Researcher: The target is a RelE/StbE addiction module toxin from Methylacidiphilum.

Target sequence: MQIDLESLFEKRIEDKKPFQIVFSYQSEQDLSQLSKPMQFQVMDGLGNLPQALSSADPESIGKAERDNRNIYRFRYKEFRIYFEKTDYGVLIHRILLKNTLADFLLRSNLVFSESSP

Starting minibinder: SEEELLRKLEELERKARDKNLRLTFTKSVREEDGIEYFAIKIYIPDPDNPESLWNGEKVIIVRASEKNLETMLSVGITAMEYLIRKLEQ

A model of the two together, with the target as the first chain:
Amino acid sequence: MQIDLESLFEKRIEDKKPFQIVFSYQSEQDLSQLSKPMQFQVMDGLGNLPQALSSADPESIGKAERDNRNIYRFRYKEFRIYFEKTDYGVLIHRILLKNTLADFLLRSNLVFSESSP
Amino acid sequence: SEEELLRKLEELERKARDKNLRLTFTKSVREEDGIEYFAIKIYIPDPDNPESLWNGEKVIIVRASEKNLETMLSVGITAMEYLIRKLEQ
């Protein structure tokens, strides 16, 4: 049996589609390298993400457009969470600590609407 | 090891049953290249719990190929532990 991976995010025929948080391979690596308390803080931030998106607060969520894609950067405590919006919710690309080399390079290369650290 | 992580995840699923937290583990094969993908889906089937950060039918999906299965299981364990804590509050 062959199943498209994108179809795994469809769940119920009869129920409203939920807001889904999907981790990319790299973001799974990013999360697993943090201490357990930090992992819990990131999960807390991800729980707040739907509200942050609906409020459209540019101080907490930056947006960059590149190659006809919108990449978002969510600032939550010392974490910088890079993601894309999808039809089902969000796809998390990176989970970085602020002011690391990786965060700096991504922020610099994508030219976000808010470029605070 | 994968076996230890799977055992831990099964233990967490058992503990979470009375909190209406569900976990499914699925396997799929992508038609284009035949690569096996695994997904852990963690969800709350009861939409009447609106004060939870993960309330409603929130879904966490962790994807893996065979080469990062341990990382996927570790993230799934973290998500389950977090959600169990939140639901106990």

Modeller: Every structure and binding outcome here is a computed prediction, not a measurement.

Researcher: The first step changes binder arginine 63 to serine, in strand 3. What happens?

Modeller: Computed binding goes up sharply. Arginine rests against target Val22, and its backbone hydrogen bonds to target Glu28. Serine only grazes Glu28, the binder shifts, and its Trp54 meets target Gly47. A smaller side chain may let the strand settle more comfortably. This becomes the best design so far.

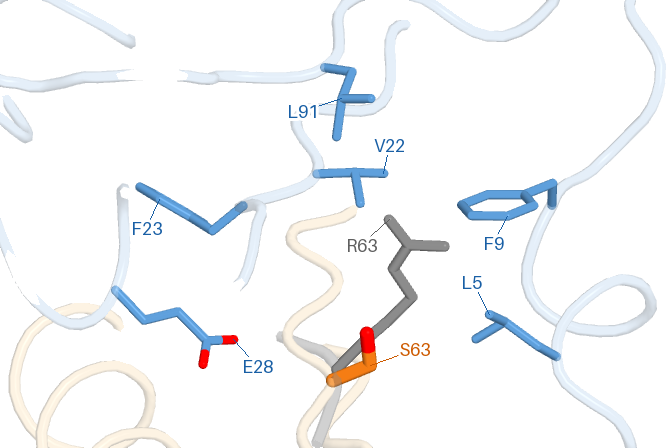
Arginine 63 to serine near target Val22, Phe23 and Glu28, with the old side chain gray, the new one orange and target residues blue. Each close-up shows one of several predicted models, with close polar atoms joined by dashes; the discussion ignores those that don't recur across predictions.

Researcher: With Ser63 kept, what about alanine 79 to glutamate, in binder helix 2?

Modeller: It is predicted to be very harmful. Alanine lightly touches target Met43, whereas the glutamate variant has no reliable placement on the target. A larger, charged group probably fits poorly beside that nonpolar methionine.

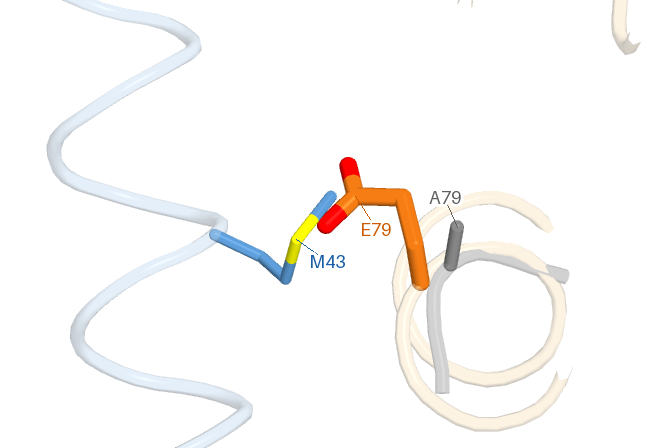
Alanine 79 to glutamate beside target Met43, with the variant overlaid on the earlier pose.

Researcher: And lysine 27 to valine, in binder strand 1?

Modeller: It comes out behind the best design so far in the prediction. Neither residue makes a lasting target contact. The binder shifts, bringing its Lys67 against target Tyr25 and its Thr71 into a hydrogen bond with target Gln29, while its Trp54 leaves target Ile21, Met43 and Gly47. The effect appears indirect.

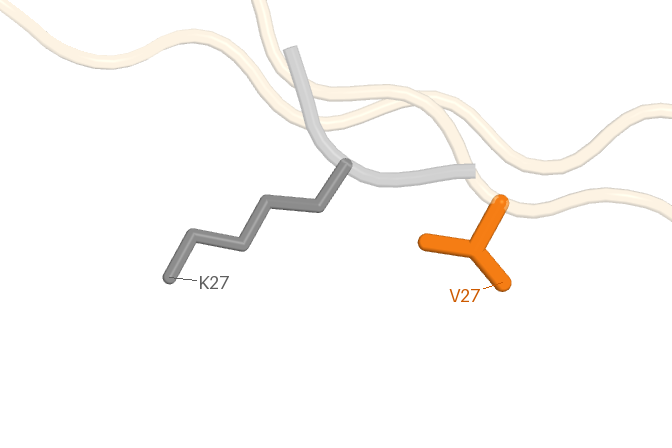
Lysine 27 to valine, with the old binder overlaid on the new pose.

Researcher: How does valine 75 to phenylalanine fare, in binder helix 2?

Modeller: It is a far poorer predicted binder. Valine nestles against target Phe23, Glu28 and Leu31, and with phenylalanine no dependable complex emerges. The space likely accommodates a compact branched group but not an aromatic ring.

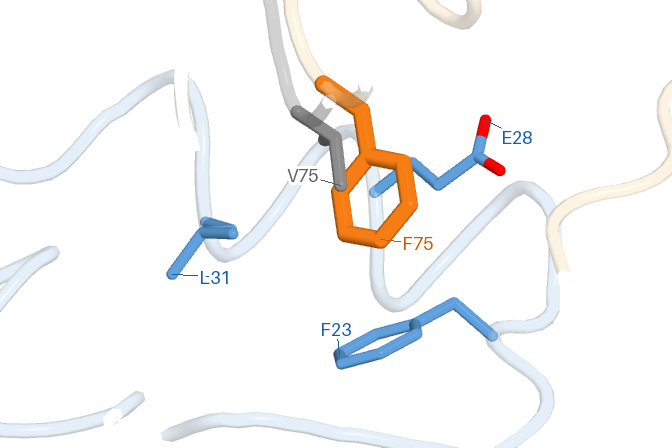
Valine 75 to phenylalanine among target Phe23, Glu28 and Leu31.

Researcher: The next step combines binder serine 28 to threonine in strand 1, valine 59 to threonine in strand 3, and arginine 85 to glutamate in helix 2. What is the result?

Modeller: The combination is computed to be unfavorable. Position 28 has no stable target contact either way. Val59 brushes target Pro18, Phe19 and Ile21, and threonine keeps only the latter two. Arg85 lies against target Phe40, which glutamate hardly reaches. Binder Trp54 also loses target Ile21, Met43 and Gly47. No single substitution can be assigned the blame.

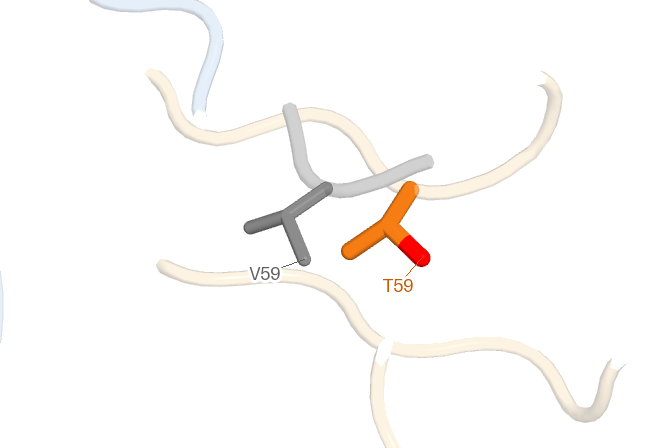
Valine 59 to threonine, with the old binder overlaid on the new pose.

Researcher: What about glutamate 81 to isoleucine, in binder helix 2?

Modeller: Computed binding goes down steeply. Glutamate forms a salt bridge with target Lys36 and leans on target Phe40. Isoleucine could offer nonpolar contact but cannot pair with a charge, which may be why this variant finds no convincing position.

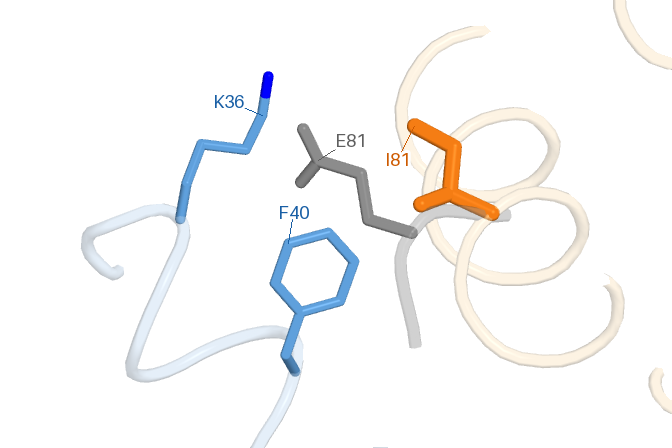
Glutamate 81 to isoleucine beside target Lys36 and Phe40.

Researcher: And glutamate 81 to arginine?

Modeller: That is predicted to be very harmful too. The binder's placement becomes uncertain, and a positive group replaces the negative partner of target Lys36. Together, the two substitutions suggest that the acidic group matters here.

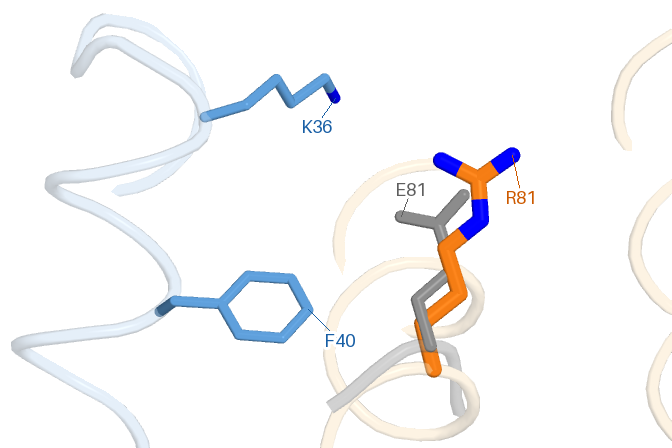
Glutamate 81 to arginine beside target Lys36 and Phe40.

Researcher: In binder strand 3, what does isoleucine 61 to glutamate do?

Modeller: It comes out far behind in the prediction. Isoleucine makes light contact with target Ile21 and Phe23, and the glutamate variant cannot be placed reliably. A charge may be costly along this largely nonpolar target strand.

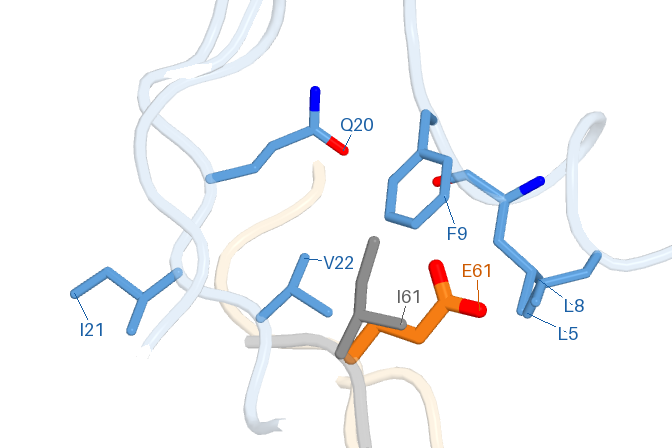
Isoleucine 61 to glutamate near target Phe9, Ile21 and Val22, overlaid on the earlier pose.

Researcher: What about isoleucine 61 to alanine?

Modeller: It is computed to be strongly unfavorable, again without a well-defined complex. Alanine adds no charge, so charge cannot be the whole explanation. Isoleucine's nonpolar bulk and its branching near the backbone, which suits strands, may both count.

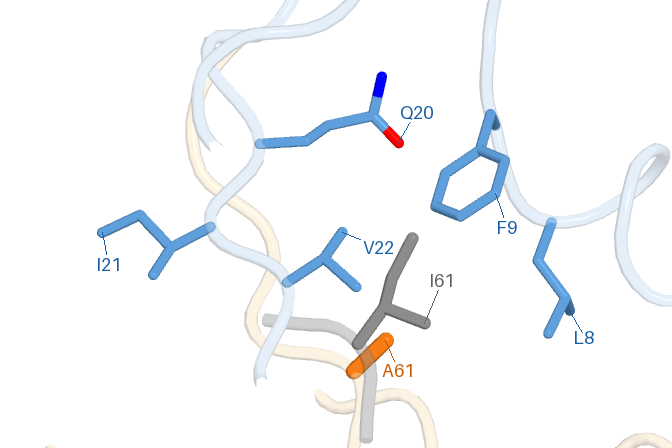
Isoleucine 61 to alanine near target Phe9, Ile21 and Val22, overlaid on the earlier pose.

Researcher: And isoleucine 61 to lysine?

Modeller: This is a much poorer predicted binder. In a shifted pose, Lys61 makes backbone-to-backbone hydrogen bonds with target Ile21 and Phe23 and lies against target Val22. Binder Trp54 trades target Ile21, Met43 and Gly47 for Gln20. The added bonds apparently do not make up for replacing a branched, nonpolar side chain.

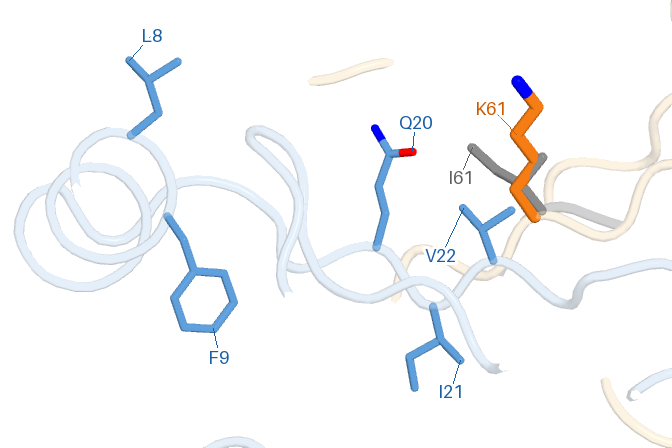
Isoleucine 61 to lysine near target Gln20, Ile21 and Val22.

Researcher: How does glutamate 57 to tyrosine fare, in the same binder strand?

Modeller: Computed binding goes down. Glutamate skims target Phe19, and tyrosine skims both that residue and target Pro18. As the pose changes, binder Thr78 and Ala79 replace Trp54 against target Met43, and binder Thr71 leaves target Gln29. The ring seems to find no snug site, though these mixed changes give no clear cause.

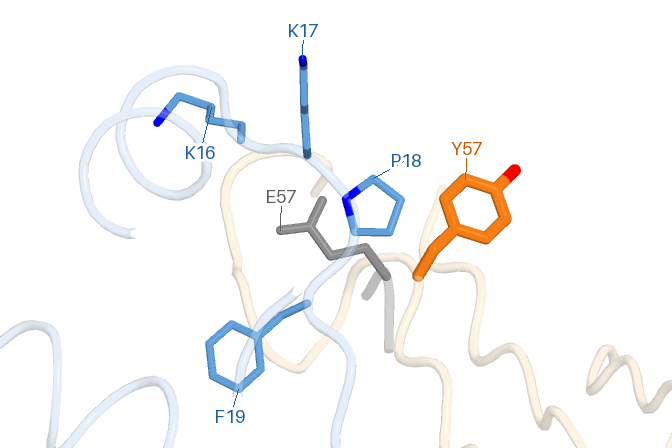
Glutamate 57 to tyrosine near target Lys16, Lys17, Pro18 and Phe19.

Researcher: What follows from tyrosine 82 to methionine, in binder helix 2?

Modeller: It is predicted to be very harmful. Tyrosine lies against target Phe40, Met43 and Asp44 and hydrogen bonds to that aspartate. Methionine has neither the ring nor the hydroxyl, and losing them plausibly explains why no trustworthy arrangement appears.

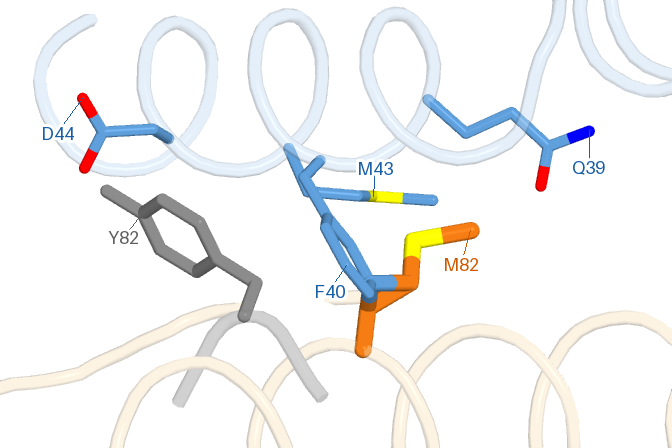
Tyrosine 82 to methionine among target Gln39, Phe40, Met43 and Asp44.

Researcher: This step joins binder tyrosine 37 to valine in strand 2, valine 62 to tyrosine in strand 3, and alanine 79 to tyrosine in helix 2. How does it compare?

Modeller: It comes out far behind the best design so far in the prediction. The original contacts are all faint: Tyr37 with target Ile3 and Asp4, Val62 with target Phe23, and Ala79 with target Met43. The variant has no reliable docking position. Two new rings might crowd the interface, but the three effects cannot be separated.

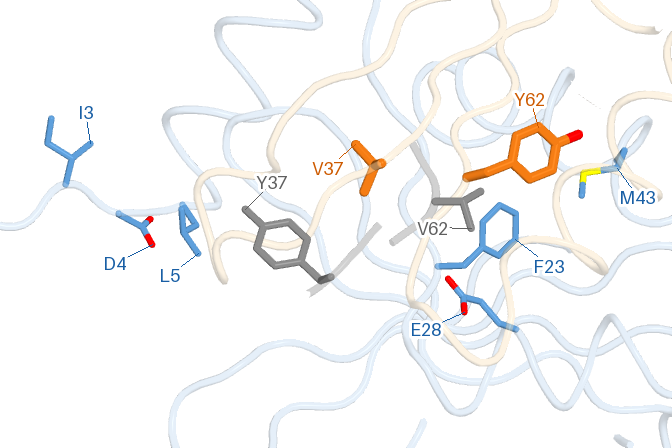
Valine 62 to tyrosine and tyrosine 37 to valine, with target Ile3, Asp4, Phe23 and Met43.

Researcher: What about lysine 41 to serine, in binder strand 2?

Modeller: It is computed to be highly unfavorable. Lysine lies along target Leu8 and hydrogen bonds to its backbone, while serine, probably too short, keeps no regular target contact. The binder also moves: its Trp54 exchanges target Ile21, Met43 and Gly47 for Pro18, and its Thr78 meets target Met43.

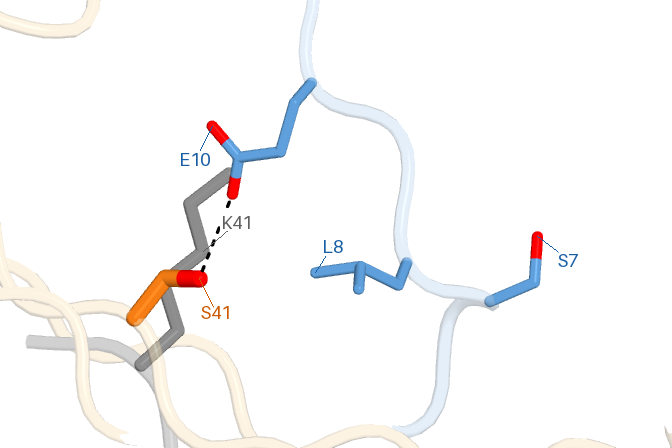
Lysine 41 to serine near target Ser7, Leu8 and Glu10.

Researcher: Back in binder strand 3, what does isoleucine 61 to arginine give?

Modeller: A poorer predicted binder, though the drop is smaller than with the other replacements here. Like lysine, arginine pairs its backbone with target Ile21 and Phe23, which isoleucine only brushes, and contacts target Val22. The pose changes, and binder Trp54 loses target Met43 and Gly47. Isoleucine still seems best suited, and the contacts do not clearly explain arginine's milder cost.

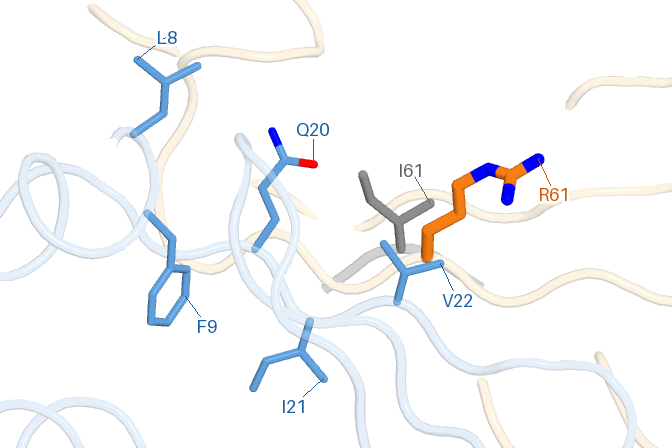
Isoleucine 61 to arginine near target Gln20, Ile21 and Val22.

Researcher: And lysine 27 to arginine, in binder strand 1?

Modeller: It is predicted to be very helpful and becomes the best design so far. Neither side chain holds a steady contact with the target, but the binder repositions. Its Val59 settles against target Pro18 and pairs backbones with target Phe19, and its Asn68 hydrogen bonds to target Tyr25. Binder Trp54 loses target Ile21, Met43 and Gly47, so those contacts appear dispensable. Why arginine promotes this pose is not evident from the contacts.

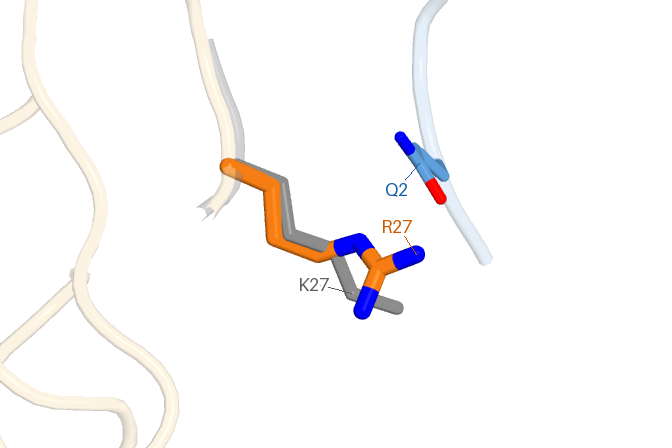
Lysine 27 to arginine near target Gln2, with the old binder overlaid on the new pose.

Researcher: With Ser63 and Arg27 kept, what about binder glutamate 57 to aspartate and valine 62 to leucine in strand 3, plus serine 65 to aspartate in the following loop?

Modeller: The combination comes out ahead in the prediction, and all three are kept. Asp57 retains the backbone pairing with target Phe19, and Leu62 retains contact with target Phe23 and Glu28. Where Ser65 has no lasting contact, Asp65 rests against target Tyr25 and hydrogen bonds to it through its own backbone.

The pose adjusts too. Binder Asn68 switches its hydrogen bond from target Tyr25 to Gln29, and binder Met72 and Ala79 meet target Glu28 and Met43, respectively. The broader contact may explain the gain, but no one substitution can take the credit.

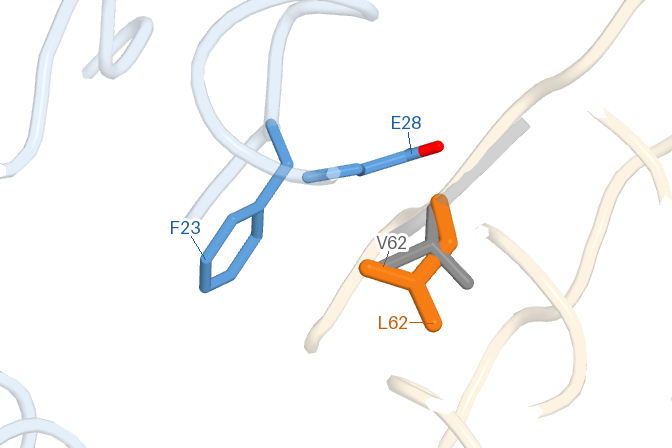
Valine 62 to leucine beside target Phe23 and Glu28.

Researcher: Which design ranks best overall?

Modeller: The one carrying Arg27, Asp57, Leu62, Ser63 and Asp65. It is a far better predicted binder than the start, with a confidently modelled interface.

Its sequence: SEEELLRKLEELERKARDKNLRLTFTRSVREEDGIEYFAIKIYIPDPDNPESLWNGDKVIILSADEKNLETMLSVGITAMEYLIRKLEQ

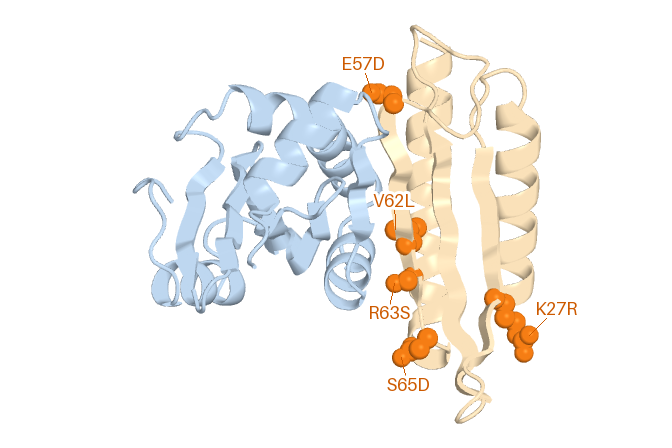
The whole final complex, with the target pale blue, the binder pale orange and side chains that differ from the start as orange spheres.

Researcher: What does this target want from a binder?

Modeller: The predictions favor a strand and a helix working together. Binder positions 57, 59 and 61 pair their backbones with the target strand at Phe19, Ile21 and Phe23. Branched, nonpolar isoleucine is preferred at 61, and small serine over arginine at 63. Binder Ile60 and Leu62 cover target Phe23, and Asp65 reaches target Tyr25, although Asp57, Leu62 and Asp65 are supported only as a set.

On the binder helix, the predictions favor compact valine at 75 against target Glu28 and Leu31, small alanine at 79 beside target Met43, glutamate at 81 for target Lys36, and tyrosine at 82 for target Phe40, Met43 and Asp44. Binder Thr78 adds hydrogen bonds to target Lys36 and Gln39. Elsewhere in the binder, long lysine is preferred to serine at 41, and arginine is favored at 27 despite lacking a steady target contact.

For predicted binding, avoid a charged or tiny residue at 61, a bulky ring at 75, glutamate at 79, and the loss of either the negative charge at 81 or the hydroxyl-bearing ring at 82.